Scientist: The target is the co-chaperone DjlA N-terminal domain-containing protein from Spirosoma.

Its sequence is: MAVQDLYMGLGALAYAVAKADGQLHSAESRAIRELLEAEPFGDVARCAFTLKEFHNDSPEEAYQFALRYFEANKRFLDRQRKFHFLRIAHTIADSHNDISDCERALLDRLKADLETL

The starting minibinder is: DEDIKEEFAKEIINALDLDKFLEEFKDKFESEEEYEEFVDETKEAFKAFLIFLMSGLGGGEIRRRFRRNRPLLRRLLRFFLFSQLDRYRRRRQ

Computed backbone of the complex, before any changes:
């Protein structure tokens, strides 16, 4: 178990948020990979995001996969990182102009789920 | 081109000792037949995934990073194997 595995979870989460409205286009994928590259373990997060693209998981499947990784590594997931990950998810949701009802629901779930870890 | 990506994928699979990682998953299956099916599917899928990564993230950059960073490769492989297991189980429900 390691902090890098949290960032595998972040990549899956980023995919879940980006896919929440059903479609994920190439320009959006590139923008998200650039956003993740700025993170401390950006290579890890980008590869995880790309794997979820490869598998074409549903948003719910990717979200649950991310939560399993967060729970398995929760000793490294302090309040500061929880807030940071939530901010990244919010940034991705905002990239589509207005946050959709699907994205808002997912962000509300994420906040609650991270608080119970 | 595709030939370069294919040869690199083979290089990585050999370097990672993929069979060793797959053995760690053997006890997650009720039968040898199910395990062998998972192994065959997963080997083909991992090769395809490596090619997909090079197409999506830049082939030259990915090849350099994976040659220099064995821990990244191992972490990605474990992540991939858990994702493959989830998909295998969903198809068999």
């Amino acid at each position: 178990m390691a902090v890098q595995d949290l960032y595998m979870g972040l990549g899956a989460l980023a995919y879940a948020v980006a896919k929440a409205d059903g479609q994920l286009h190439s320009a959006e994928s590139r923008a998200i990979r650039e956003l993740l590259e700025a993170e401390p373990f950006g290579d890890v997060a980008r590869c995880a995001f790309t794997l979820k693209e490869f598998h074409n998981d549903s948003p719910e499947e990717a979200y649950q996969f991310a939560l399993r990784y967060f729970e398995a590594n929760k000793r490294f997931l302090d309040r500061q990182r929880k807030f940071h990950f939530l901010r990244i998810a919010h940034t991705i949701a905002d990239s589509h102009n207005d946050i959709s009802d699907c994205e808002r629901a997912l962000l509300d779930r994420l906040k609650a789920d991270l608080e119970t870890l | 081109d595709e030939d370069i990506k294919e040869e690199f994928a083979k290089e990585i699979i050999n370097a990672l000792d993929l069979d060793k990682f797959l053995e760690e998953f053997k006890d997650k299956f009720e039968s040898e037949e199910e395990y062998e099916e998972f192994v065959d599917e997963t080997k083909e899928a991992f090769k395809a995934f490596l090619i997909f990564l090079m197409s999506g993230l830049g082939g030259g950059e990915i090849r350099r990073r994976f040659r220099r960073n064995r821990p990244l490769l191992r972490r990605l492989l474990r992540f991939f194997l858990f994702s493959q297991l989830d998909r295998y189980r969903r198809r068999r429900q």

Colleague: All the structures and outcomes we discuss are computed rather than measured, so real binding may differ.

Scientist: Do F to M at position 52 and L to T at position 57, made together in the binder, leave binding unchanged?

Colleague: No, predicted binding drops sharply. Binder F52 rests against target T50, E53 and F54, whereas methionine misses E53. Position 57 trades packing against target R33 for a backbone hydrogen bond to target R46. Losing hydrophobic bulk may be the cost, but neither edit can be blamed alone. The starting design remains the current lead.

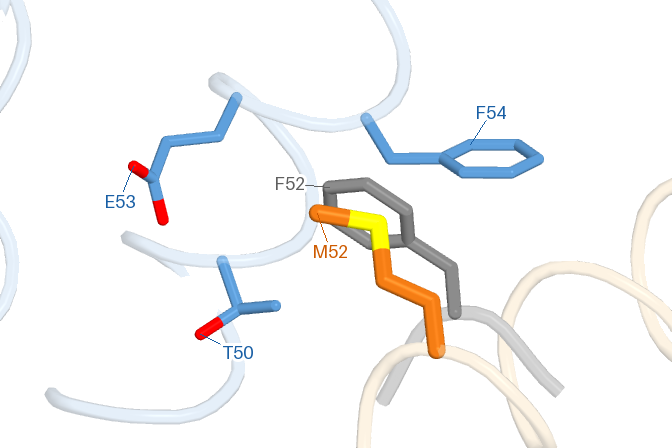
F to M at position 52, with the old side chain gray, the new one orange, and target T50, E53 and F54 blue. Dashes in these pictures mark polar contacts in a single prediction; only those that persist from model to model count as bonds in the text.

Scientist: How does F to Q at position 79 compare with the current lead?

Colleague: It is predicted to underperform, so it is dropped. Binder F79, in helix 5, nestles among target M8, A48, L51, K52, F65 and Y69. Glutamine adds a hydrogen bond to target Y69 but loses A48, L51 and K52, and binder S83 loses its hydrogen bonds to target K52 and H55. This largely nonpolar pocket seems to prefer a ring to an amide.

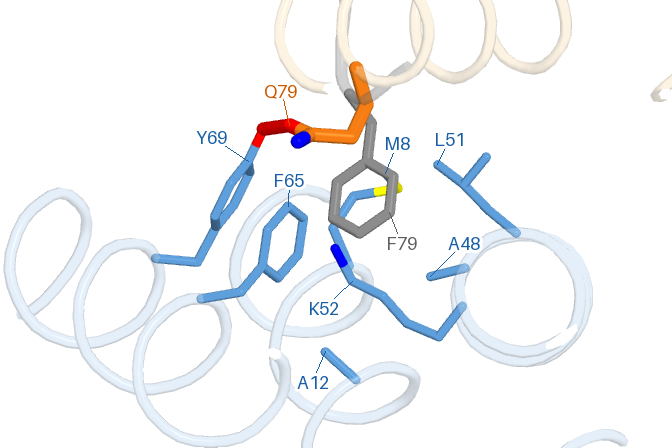
F to Q at position 79, among target M8, A12, A48, L51, K52, F65 and Y69.

Scientist: Consider R to S at position 65 with R to L at position 75. Does that raise, lower or preserve binding?

Colleague: It lowers predicted binding greatly, and neither edit is kept. Position 65, in helix 4, gives up a salt bridge to target E37 and forms a hydrogen bond to target D43. Leucine at 75 still touches target Q4, M8 and V44 but cannot replace the salt bridge to D5. Either lost charge pair could contribute.

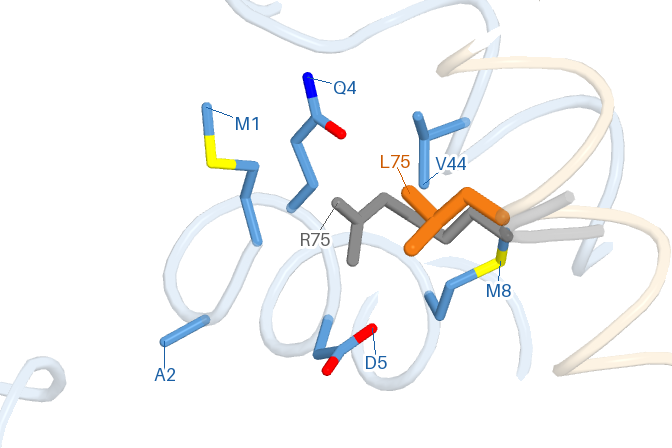
R to L at position 75, with target residues including Q4, D5, M8 and V44.

Scientist: Is the variant with A to E at position 48 going to bind worse?

Colleague: No, it is predicted to bind better and becomes the current lead. This helix 3 position touches target F54 before and after. Elsewhere, binder R75 adds packing against target D5, while some contacts disappear, including the bridge from binder R65 to target E37. These shifts don't clearly explain the gain.

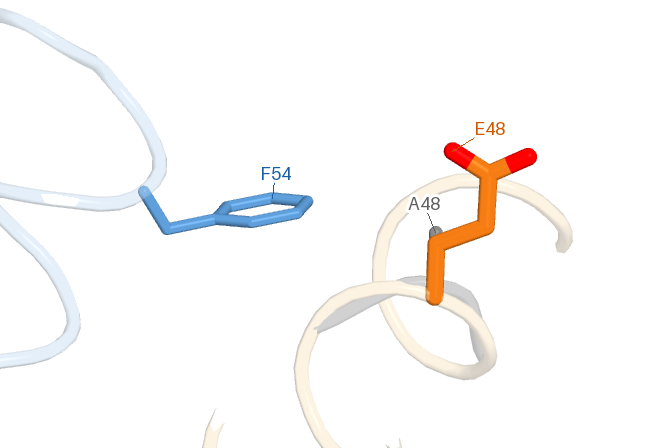
A to E at position 48, beside target F54.

Scientist: Is F to D at position 52 with L to F at position 57 better, worse or the same?

Colleague: Worse, by prediction, so the current lead stays. Aspartate at 52 keeps target F54 but loses T50 and E53. Binder L57 touches target R33, R46 and C47 in the current lead, while phenylalanine there finds no stable partner. Reduced packing at either position could account for the decline.

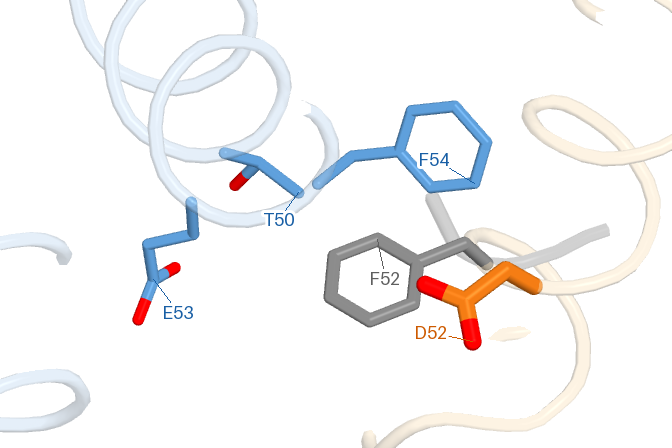
F to D at position 52, with target T50, E53 and F54.

Scientist: Does L to V at position 73 leave binding unchanged?

Colleague: No, predicted binding goes up, and the edit is carried forward. Neither side chain at this helix 5 position makes lasting contact with the target, but binder F66 regains contact with target C47. The smaller residue may let neighbouring helices settle differently.

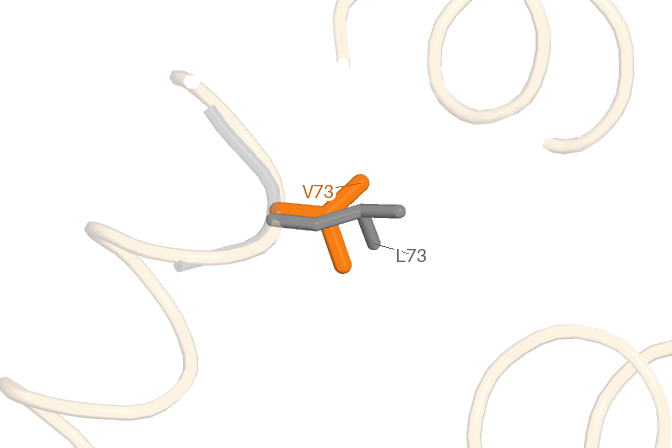
L to V at position 73, with no target residue close enough to draw.

Scientist: Evaluate F to Y at position 52 together with R to K at position 89.

Colleague: That variant is expected to match the current lead and isn't adopted. Tyrosine keeps a ring against target T50 and F54, though it loses E53. Position 89 has no lasting target contact with either residue, and stays positive.

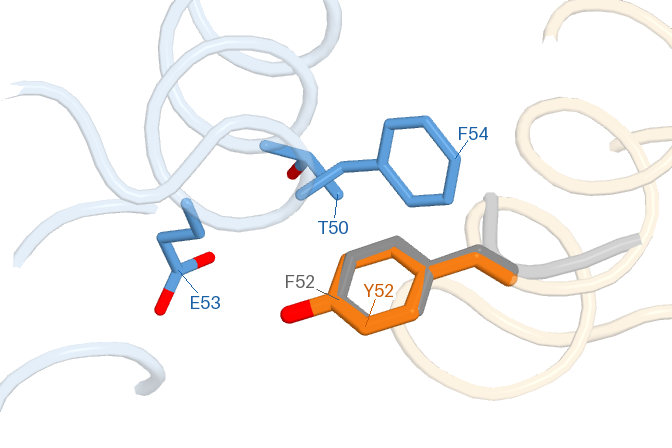
F to Y at position 52, beside target T50, E53 and F54.

Scientist: Consider K to Y at position 5. Does it raise, lower or preserve binding?

Colleague: It roughly preserves predicted binding, and the current lead stands. Neither residue at this helix 1 position engages the target, which probably explains why such different chemistry matters so little.

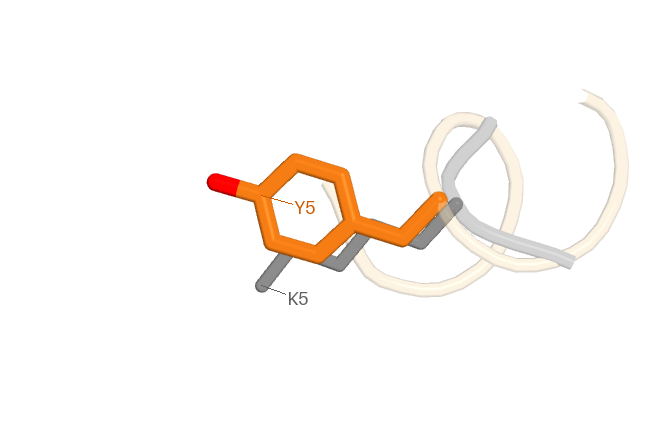
K to Y at position 5, with no target residue nearby.

Scientist: Will A to E at position 45 make binding worse?

Colleague: Yes, predicted binding is worse, so alanine stays. Both residues only graze target F54. Farther along helix 3, binder L57 loses its packing against target R33, R46 and C47, gaining a backbone hydrogen bond to R46 instead. The harm may therefore be indirect, through a shift in how the helix sits.

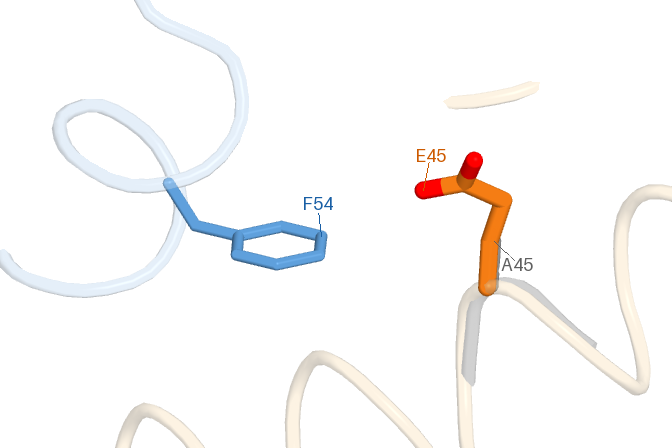
A to E at position 45, near target F54.

Scientist: Is G to V at position 56 with I to E at position 62 better, worse or the same as the current lead?

Colleague: Better in the prediction, and both edits are kept. Binder G56 offers a backbone hydrogen bond to target R33, whereas valine lies against target R33 and T50. Binder I62 has no stable target partner, but glutamate forms a salt bridge with target R46. Binder L57 loses target R33 and C47. The new packing, the charge pair or both may outweigh that loss.

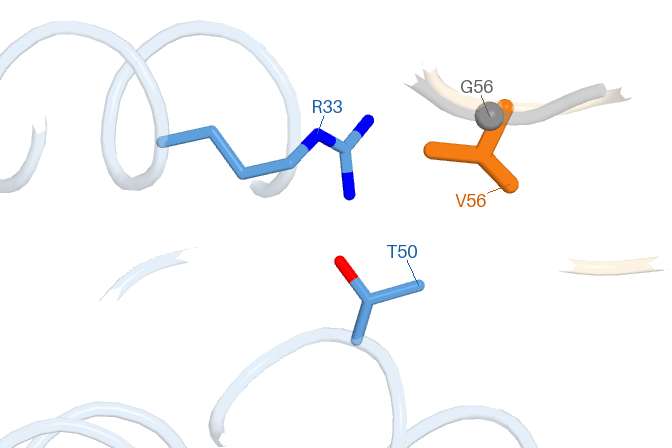
G to V at position 56, with target R33 and T50.

Scientist: Does R to K at position 67 leave binding unchanged?

Colleague: Yes, computed binding is about the same, and the edit is left out. The positive charge is conserved, and neither side chain at this helix 4 position holds on to the target.

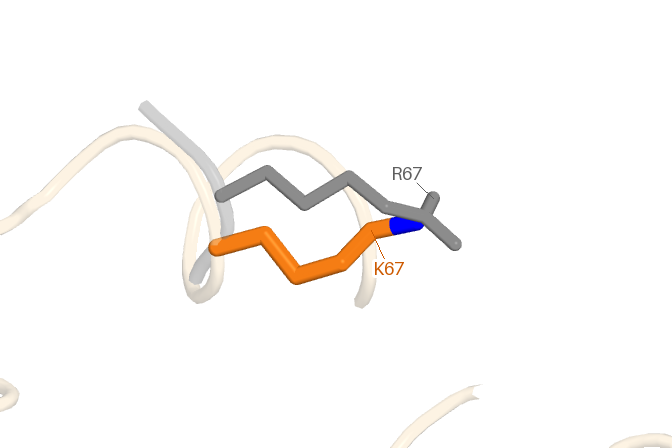
R to K at position 67, with no target residue within drawing range.

Scientist: How does D to Y at position 86 compare with the current lead?

Colleague: It is predicted to fall far short, so aspartate stays. Binder D86 touches target F65 and forms a salt bridge with target R68. Tyrosine touches both but has no negative charge to offer. Binder helix 3 also loses some packing, and a regained bridge from binder R87 to target D57 apparently cannot compensate. The charge pair with target R68 seems more valuable than added bulk.

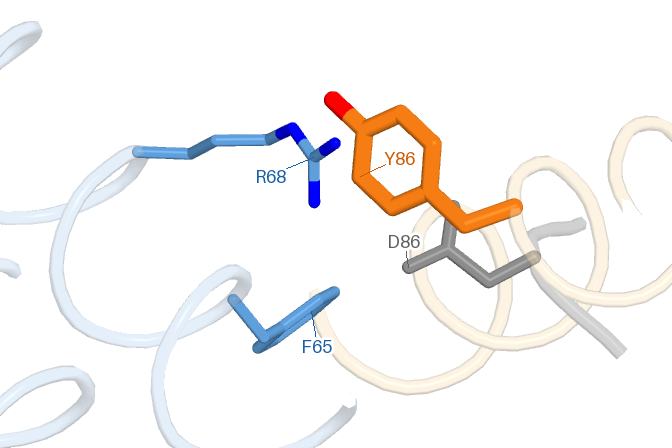
D to Y at position 86, with target F65 and R68.

Scientist: Consider F to Y at position 52 on its own. Does it raise, lower or preserve binding?

Colleague: It preserves modelled binding, and phenylalanine stays. Tyrosine again holds target T50 and F54 while losing E53, suggesting that the E53 contact is dispensable when an aromatic ring remains.

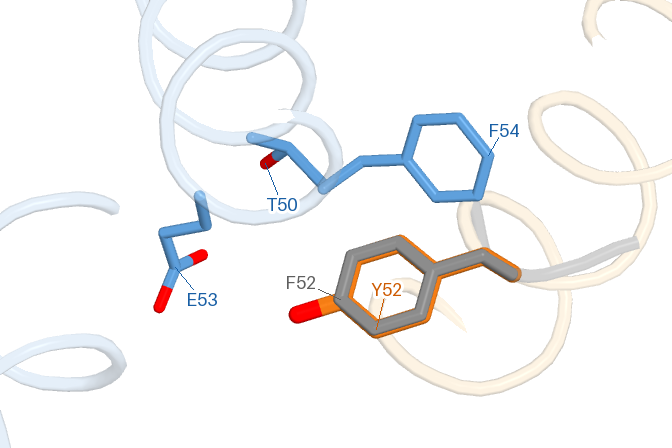
F to Y at position 52, shown with target T50, E53 and F54.

Scientist: Is the variant with S to G at position 55 going to bind worse?

Colleague: No, it is expected to bind about equally, leaving the current lead in place. Neither residue has a lasting target contact. Glycine can loosen a helix, but no penalty is apparent here in helix 3.

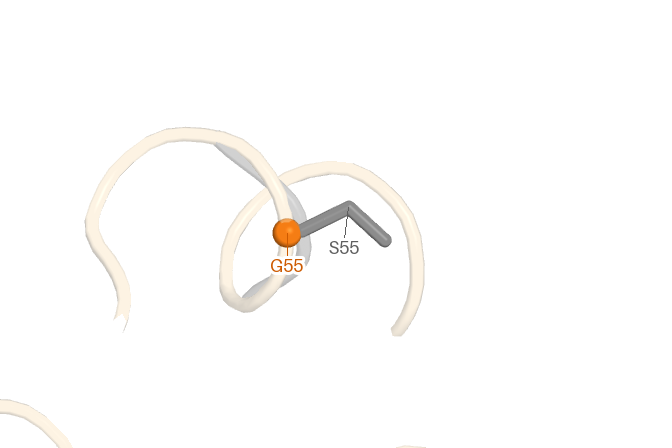
S to G at position 55, with no target residue close by.

Scientist: Is R to K at position 90 better, worse or the same?

Colleague: About the same in predicted binding, so arginine stays. Binder R90, near the end of helix 5, forms salt bridges with target D57 and E61, while lysine pairs only with E61. One bridge may be enough at this acidic patch.

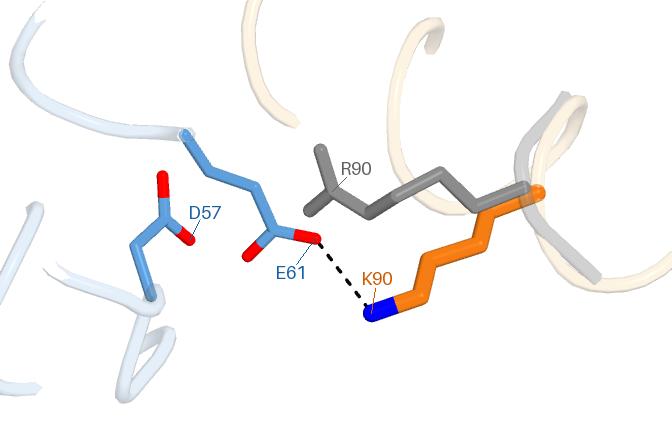
R to K at position 90, with target D57 and E61.

Scientist: Does D to E at position 40 leave binding unchanged?

Colleague: Yes, predicted binding is essentially unchanged, and the edit isn't kept. Neither acid at this helix 3 position engages the target, so the extra length probably has little to act on.

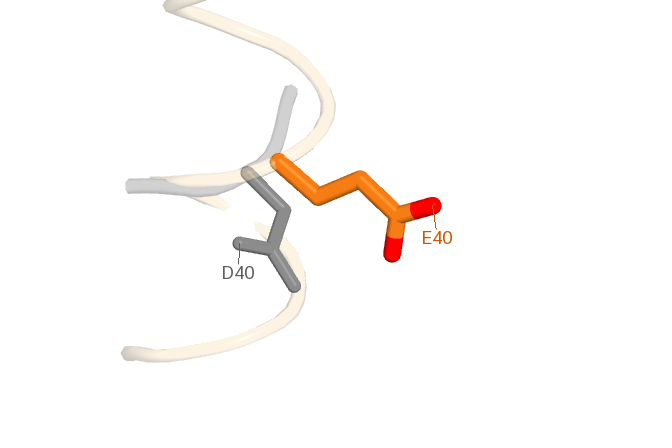
D to E at position 40, with no target residue near enough to show.

Scientist: Which design comes out best overall?

Colleague: The one carrying A to E at position 48, G to V at position 56, I to E at position 62 and L to V at position 73. It is predicted to bind far better than the start, with a confidently modelled interface.

Its sequence is: DEDIKEEFAKEIINALDLDKFLEEFKDKFESEEEYEEFVDETKEAFKEFLIFLMSVLGGGEERRRFRRNRPLVRRLLRFFLFSQLDRYRRRRQ

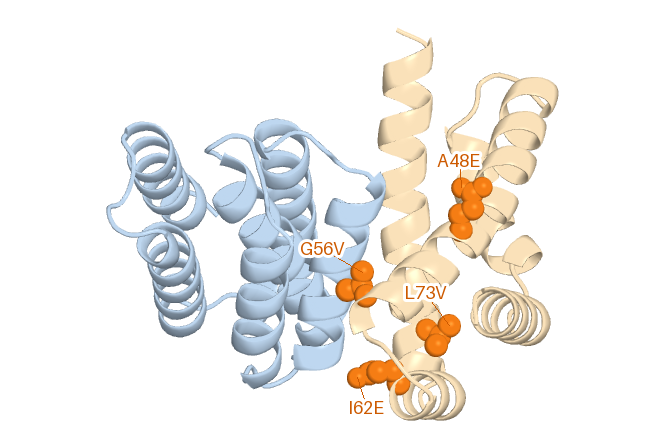
The final complex, with the target pale blue, the binder pale orange and side chains that differ from the start as orange spheres.

Scientist: What does this target want from a binder?

Colleague: The predictions favor a nonpolar core bordered by complementary charges. The clearest single-edit evidence supports an aromatic ring at binder position 79, in the pocket around target M8, L51 and F65, and an acid at 86 facing target R68. Binder F49, L53, F66, L72, L76, F80 and F82 add packing, and S83, Q84 and R87 form hydrogen bonds with target H55, though no variant tests them.

On the binder, position 52 accepts either phenylalanine or tyrosine, and 90 either arginine or lysine. Paired edits suggest keeping valine at 56, leucine at 57, glutamate at 62 opposite target R46, and arginine at 75 opposite target D5, without separating their contributions. Glutamate at 48 and valine at 73 are favored for less obvious reasons.

The predictions argue against glutamine at 79, tyrosine at 86, glutamate at 45, removing the arginines at 65 and 75 together, and giving up the ring at 52 along with the leucine at 57.